Side-chain swaps in a minibinder against RuvC

The target is the crossover junction endodeoxyribonuclease RuvC from Corynebacterium jeikeium.

Target sequence: MGIDPGLTRCGLSVVQAGKGRAVYPVAVGVVRTPSDMPVEQRLNKLFDAVEQWFDDYQPHVVALERVFERSNVSTVMNTAHASGVLMLAAARRGVDVHMYTPSEVKKSISGNGRADKAQMTRMITRILGLSEAPKPPDAADALALAVCHCWRAPLNHLVKGKL

Starting binder sequence: SPYYTEEEQDKIINNLMDFIREVYEIIQSGKKPSSEKIEKIIKNLESFYKKITIIREINKGKDEELVKEADEYLKAISNALKYFRKLQ

Backbone model:
């Protein structure tokens, strides 16, 4: 399950790994919370939505985007709050959490850690065999995280040596 | 070549990731491959180990994030080699 954390808009996705590099879309969505709602209520709404997705799809792992300290303080803090709620929801379900930087995702998907948004969206659309580009952009970002994790999971298992 | 361009490095890493996936699927199947296939897998893993070692050295002191990734690749390759060598 790929999650692009954000308090106003949080992208959610589920993909299924196939043989080789094959990946199949299962679900994609965006959770929105009103900006005039108190932050704790927005976080509760996000938690409830993610709990519903866990119930519906029963993912084994969650791939989160790692928060990067480049925005204004308010935006970074809200994203960190959302990420914390998502990690808590995963932990309560025994779902493993893996975090990826935007550069790691871009490098995995396109071979270029500096790919622009349009290139990433085109690559994800092609990789997943979608008839049209995912909208909004938060959905495309969530799908990219899920695919990135699917393609790195074999490496992660071999690194741990649990063979 | 003892040196790789950035494009060649990316290609080597992408090919390794594809091969790692194939190797992991074999391990997860629980089925022992033929001795000939085991030998080819070991030779290919050894080849990748050499290539990733070169990539690590090229980027040392320059791209430390890639050095950390290369260390993960080398550890994965080493663990896979240990697995298949035991099957010989």
């Amino acid at each position: 399950m790929g999650i692009d954390p954000g308090l106003t808009r949080c992208g959610l996705s589920v993909v299924q790994a196939g043989k080789g590099r094959a990946v199949y879309p299962v679900a994609v969505g965006v959770v929105r919370t009103p900006s005039d709602m108190p932050v704790e209520q927005r976080l509760n709404k996000l938690f409830d939505a993610v709990e519903q997705w866990f119930d519906d799809y029963q993912p084994h792992v969650v791939a989160l985007e790692r928060v990067f300290e480049r925005s204004n303080v308010s935006t970074v803090m809200n994203t960190a709050h959302a990420s914390g709620v998502l990690m808590l929801a995963a932990a309560r379900r025994g779902v493993d959490v893996h975090m990826y930087t935007p550069s790691e995702v871009k490098k995995s998907i396109s071979g270029n850690g500096r790919a622009d948004k349009a290139q990433m969206t085109r690559m994800i659309t092609r990789i997943l065999g979608l008839s049209e580009a995912p909208k909004p952009p938060d959905a495309a970002d969530a799908l990219a995280l899920a695919v990135c994790h699917c393609w790195r999971a074999p490496l992660n298992h071999l690194v741990k040596g649990k063979l | 070549s003892p040196y790789y361009t950035e494009e060649e490095q990316d290609k080597i890493i992408n090919n390794l990731m594809d091969f790692i996936r194939e190797v992991y699927e074999i391990i997860q199947s629980g089925k022992k491959p033929s001795s000939e296939k085991i030998e080819k897998i070991i030779k290919n893993l050894e080849s990748f180990y050499k290539k990733i070692t070169i990539i690590r050295e090229i980027n040392k002191g320059k791209d430390e994030e890639l050095v950390k990734e290369a260390d993960e690749y080398l550890k994965a390759i080493s663990n896979a080699l240990k697995y298949f060598r035991k099957l010989q």

All structures and outcomes described here come from computed predictions, and none reflects a measured affinity.

The first mutant, R21->W/L66->E, comes out ahead of the starting binder in the prediction and becomes the working design. On binder helix 1, W21 keeps the arginine's contacts with target G20, R21, W151 and P154, including a hydrogen bond to the W151 backbone, but no longer puts a positive charge beside target R21. On helix 3, L66 only grazes target K107, whereas E66 forms a salt bridge with it and a hydrogen bond to target S103. Both swaps plausibly suit a positively charged surface, although their shares cannot be separated.

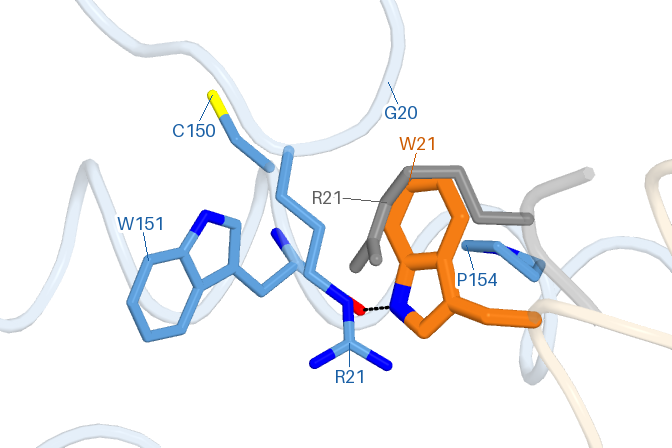
R21->W among target G20, R21, W151 and P154, with the old side chain gray, the new one orange and target residues blue. Only one of the repeated predictions is pictured each time, with dashes for its possible hydrogen bonds; only those that persist from model to model count as bonds in the text.

With D18->E/A76->M, the prediction falls far behind the working design. No reliable placement of this mutant emerges, so only the old contacts offer clues: binder D18 pairs with target R21, and binder A76 rests against target L158. Methionine may be too large for the alanine's space, or the longer acid may pair less well.

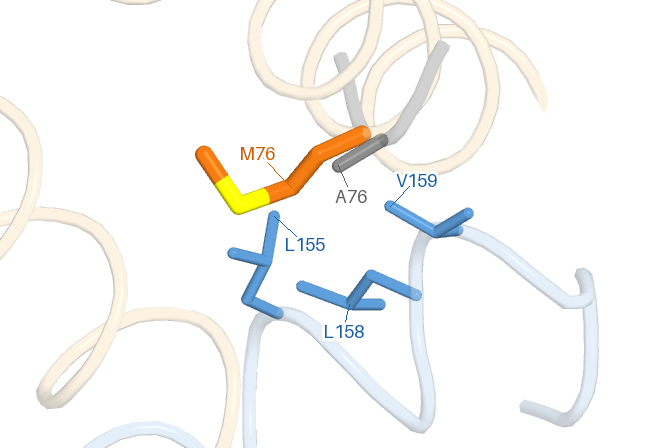
A76->M beside target L155, L158 and V159.

Y24->L/A76->N also comes out far behind, again without a dependable model of the complex. Binder Y24 lies against target P154 and H157, which leucine may cover less well than a flat ring. Asparagine at binder position 76 would bring a larger, polar group to the nonpolar target L158, so either swap could be responsible.

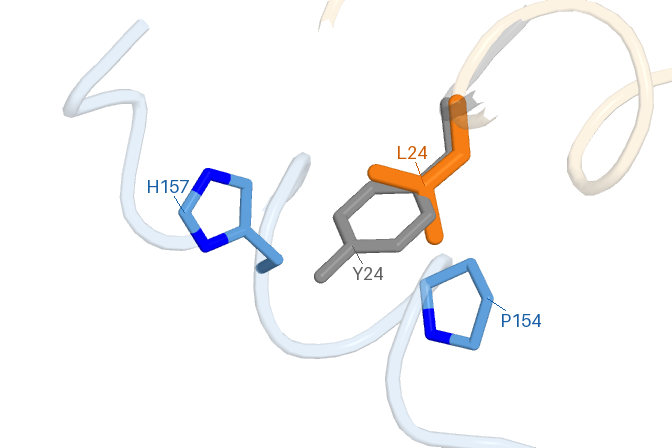
Y24->L, laid onto the earlier design's pose, beside target P154 and H157.

The mutant D10->E/E66->I comes out behind in the prediction. Binder D10 touches target K107 and hydrogen-bonds to the backbone of target G113, while E10 merely brushes target G111. Binder I66 gives up the bonds to target K107 and S103, and binder E6 and N14 lose their hold on the nearby target loop. The loss of these polar links probably explains the setback.

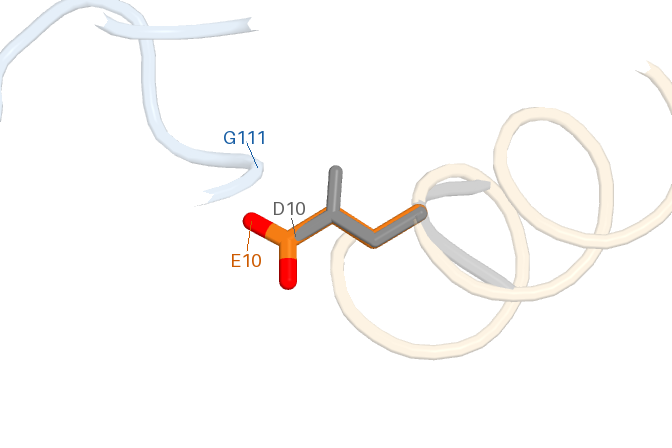
D10->E near target G111, with the old binder laid onto the new pose.

I13->E/Y24->H comes out ahead, and both swaps enter the working design. On helix 1, E13 turns a marginal contact with target K107 into a salt bridge. Binder H24 keeps a ring against target P154 and H157, adds a hydrogen bond to that histidine and reaches target L158. Together these gains appear to outweigh losses elsewhere, including the hydrogen bond from binder E66 to target S103.

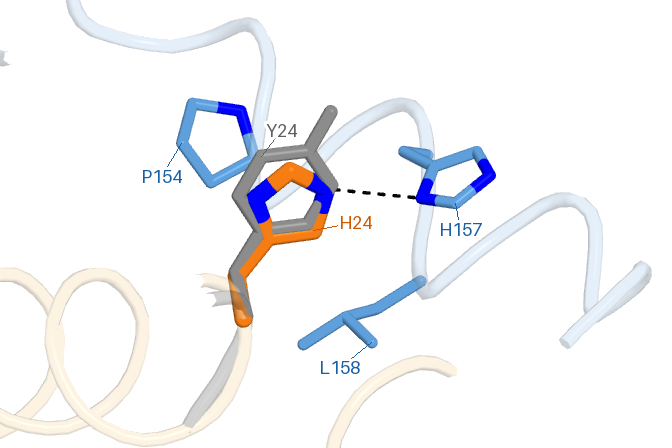
Y24->H with target P154, H157 and L158.

The prediction puts M17->L/D18->A far behind the new working design. Binder M17 spans target R152 and L155, but the shorter, branched leucine reaches only L155. Alanine removes the salt bridge to target R21, and binder W21 also stops packing against target W151. Thinner packing and a missing charge pair may both weaken this stretch of helix 1.

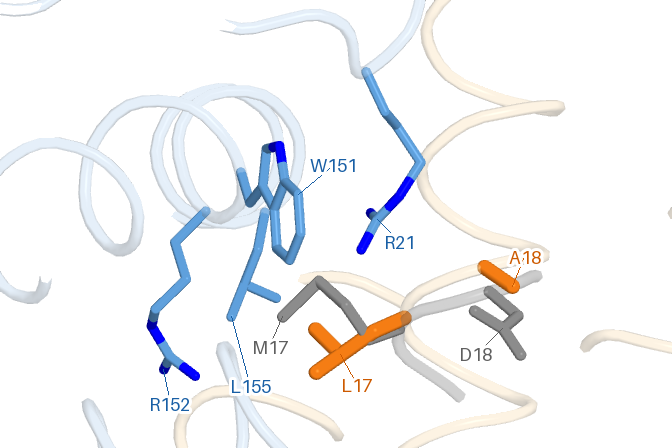
M17->L/D18->A near target R21, W151, R152 and L155.

D18->S/E65->Q comes out behind as well. Binder S18 scarcely reaches target R21, and Q65, on helix 3, stays against target T101 but loses the salt bridge to target R66. Each swap replaces an acid with a neutral polar group, suggesting that polarity alone is not enough opposite at least one of these arginines.

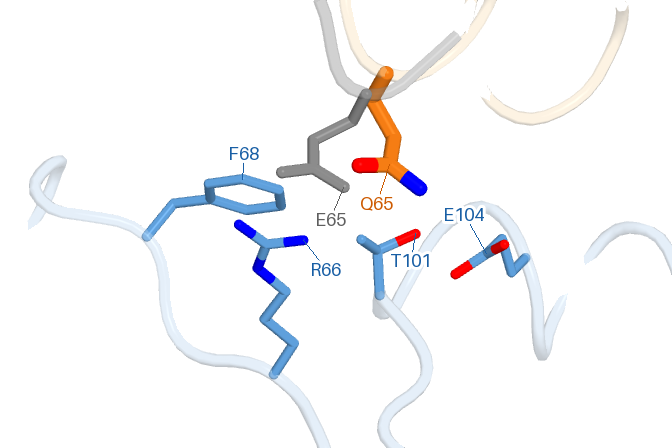
E65->Q with target R66, F68, T101 and E104.

For I20->M/N79->D, the predicted result is far behind the working design. Binder I20 nestles among target P154, L155 and L158, of which methionine retains only L158. Binder N79 hydrogen-bonds to the backbone of target L158 and V159, whereas D79 makes little contact. Aspartate lacks the amide's hydrogen-bond donor, which could explain that loss, though the poorer packing at position 20 may matter as much.

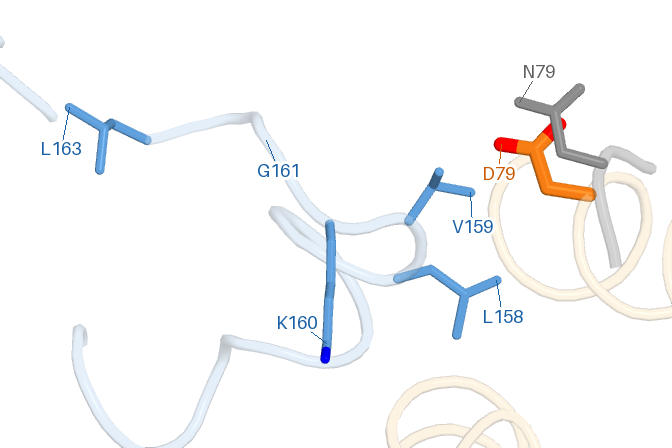
N79->D beside target L158, V159, K160, G161 and L163.

K68->Y/E69->I comes out ahead in the prediction and is carried into the working design. Binder K68 has no steady partner, while Y68 settles against target T101. Binder E69 forms salt bridges with target K107 and R152 but also sits close to the negative target E104; I69 instead packs against target S103, E104 and K107. Added packing and relief from repulsion seem to be worth more here than the lost salt bridges.

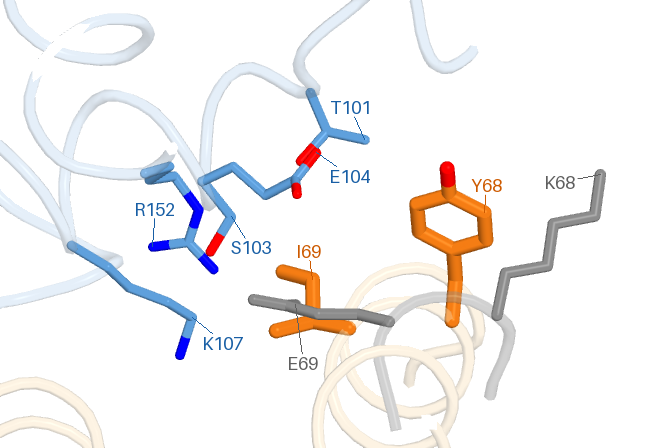
K68->Y/E69->I with target T101, S103, E104, K107 and R152.

Against that design, E65->Y/K75->M lands far behind. Binder E65 now forms a salt bridge with target R70, touches target F68 and hydrogen-bonds to target T101 and the S103 backbone. Tyrosine keeps only a contact with T101, and binder E66, Y68 and I69 lose contacts too. Since M75 lies against target V159 just as the lysine does, position 65 is the likelier cause.

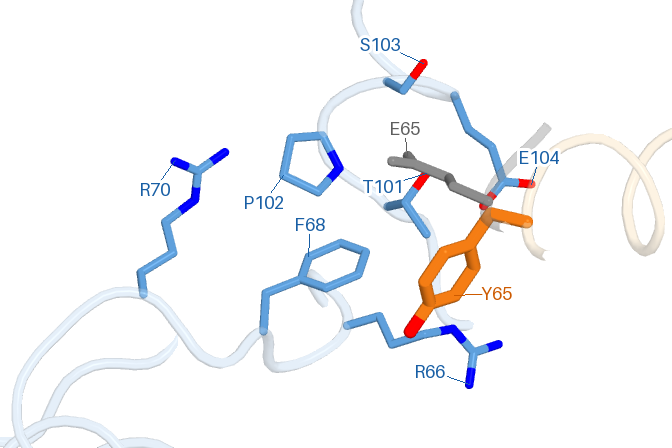
E65->Y among target F68, R70, T101 and S103.

The mutant I20->K/A76->K comes out far behind in the prediction. Its position on the target is uncertain, so no new contacts can be read. Both original side chains meet the nonpolar patch around target L158, where burying long, charged lysines would probably be costly.

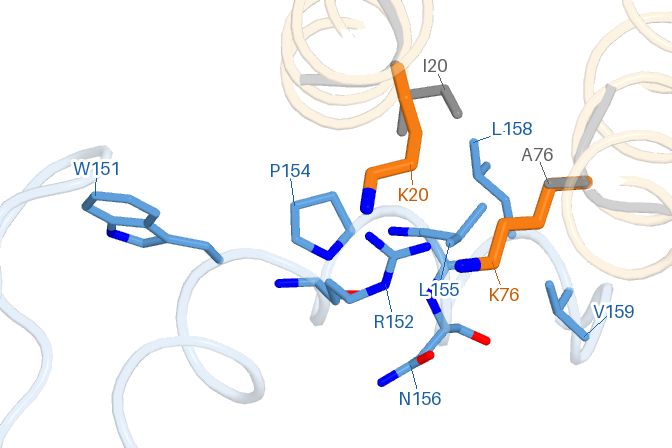
I20->K/A76->K, laid onto the earlier design's pose, near target P154, L155, L158 and V159.

Y73->I/A76->E likewise finishes far behind. Binder Y73 hydrogen-bonds to target R152 and leans on target L155, while isoleucine hardly reaches either. Binder E76 meets target L155 and N156 in place of L158, and binder H24 and I27 lose target H157 and L163, respectively. The pattern suggests that the two swaps disturb the fit along this whole end of the target.

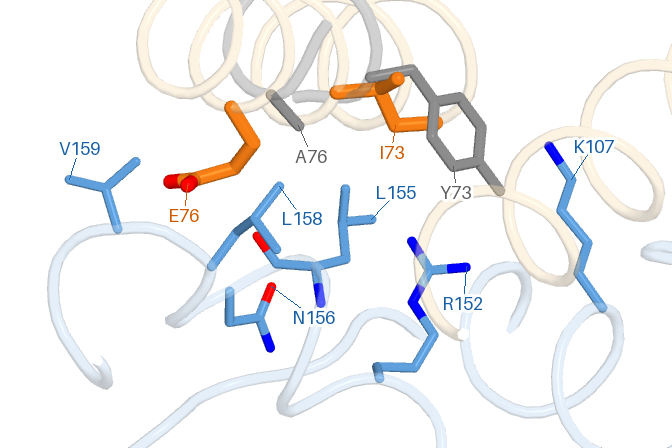
Y73->I/A76->E with target R152, L155, N156 and L158.

E72->K/Y83->R comes out about level, leaving the working design unchanged. Binder K72 replaces a like-charge approach to target E104 with a salt bridge and hydrogen-bonds to the backbone of target M99. Binder R83 keeps the tyrosine's contact with target L163 and adds a bond to its backbone. The contacts do not explain why these additions bring no predicted gain.

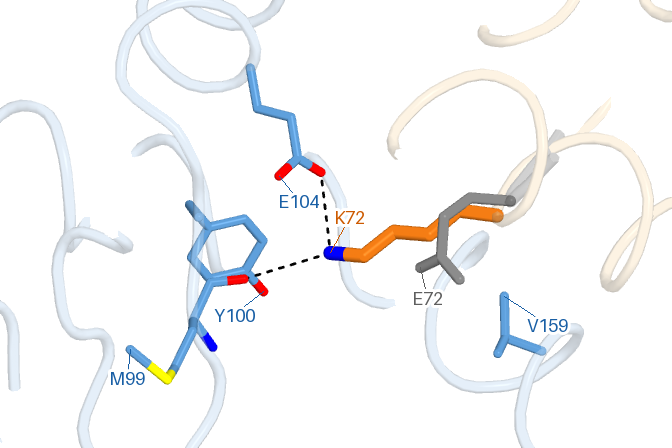
E72->K near target M99, Y100, E104 and V159.

The prediction places E13->H/Y68->H behind the working design. Binder H13 still touches target K107 but forms no salt bridge, and H68 contacts target F68 where the tyrosine meets T101. Binder D10 picks up a salt bridge to target K107, apparently without making up the difference.

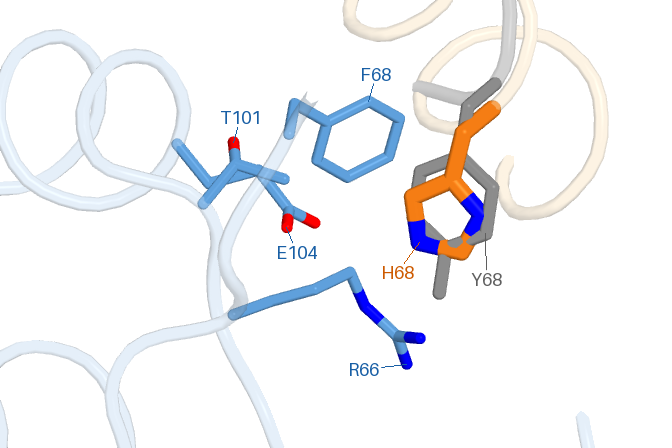
Y68->H beside target R66, F68, T101 and E104.

E13->M/E65->M comes out far behind in the prediction. Binder M13 has no lasting contact, and M65 retains only target T101, so the salt bridges from these positions to target K107 and R70 disappear. Binder Y68 and I69 also lose packing. Methionine roughly matches glutamate's reach, which suggests that the charged, hydrogen-bonding tip is what matters at one or both sites.

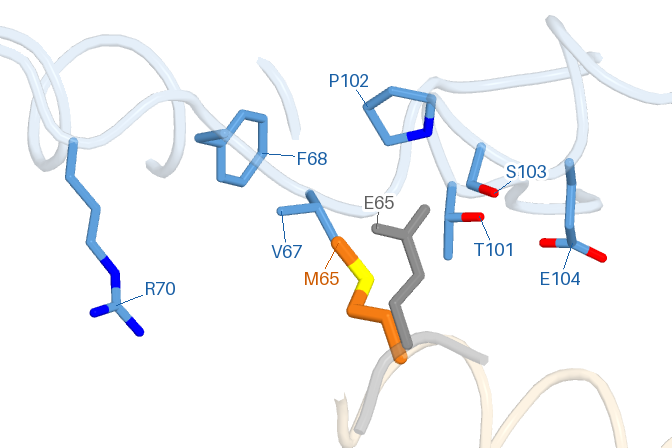
E65->M among target F68, R70, T101 and S103.

The best design overall carries R21->W/L66->E, I13->E/Y24->H and K68->Y/E69->I. It comes out far ahead of the starting binder in the prediction, and its interface is modelled with confidence.

Final binder sequence: SPYYTEEEQDKIENNLMDFIWEVHEIIQSGKKPSSEKIEKIIKNLESFYKKITIIREINKGKDEEEVYIADEYLKAISNALKYFRKLQ

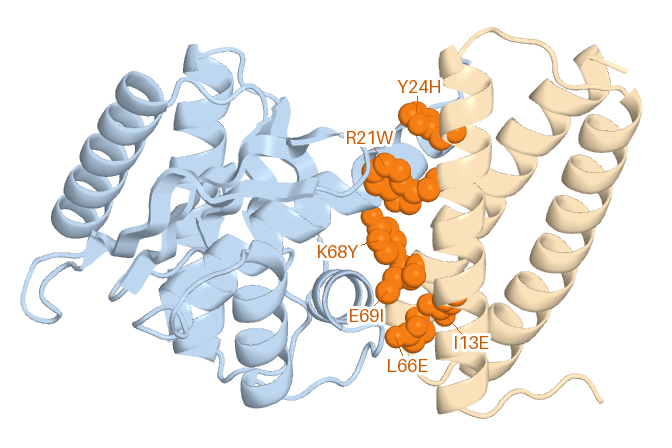
The final complex, with the target pale blue, the binder pale orange and side chains that differ from the start as orange spheres.

The predictions favor a binder that meets this target's basic residues with acids: binder E13 and E66 at target K107, D18 at target R21, E6 and D10 at target R114, and E65 at target R70, where it also bonds to target T101 and S103. Beside the acidic target E104 they favor a nonpolar I69 on the binder, accompanied by Y68 against target T101. Along the target stretch from W151 to L163, the preferred binder offers nonpolar M17 and I20, rings at W21, H24 and Y73, a small A76, and an N79 amide that bonds to the target backbone.

Because the swaps come in pairs, preferences at single positions remain inferences. With that limit, the predictions argue against removing the binder's acids at 13, 18, 65 and 66, enlarging A76, replacing I20 with methionine or lysine, and bringing charge into the nonpolar patch around target L155 and L158.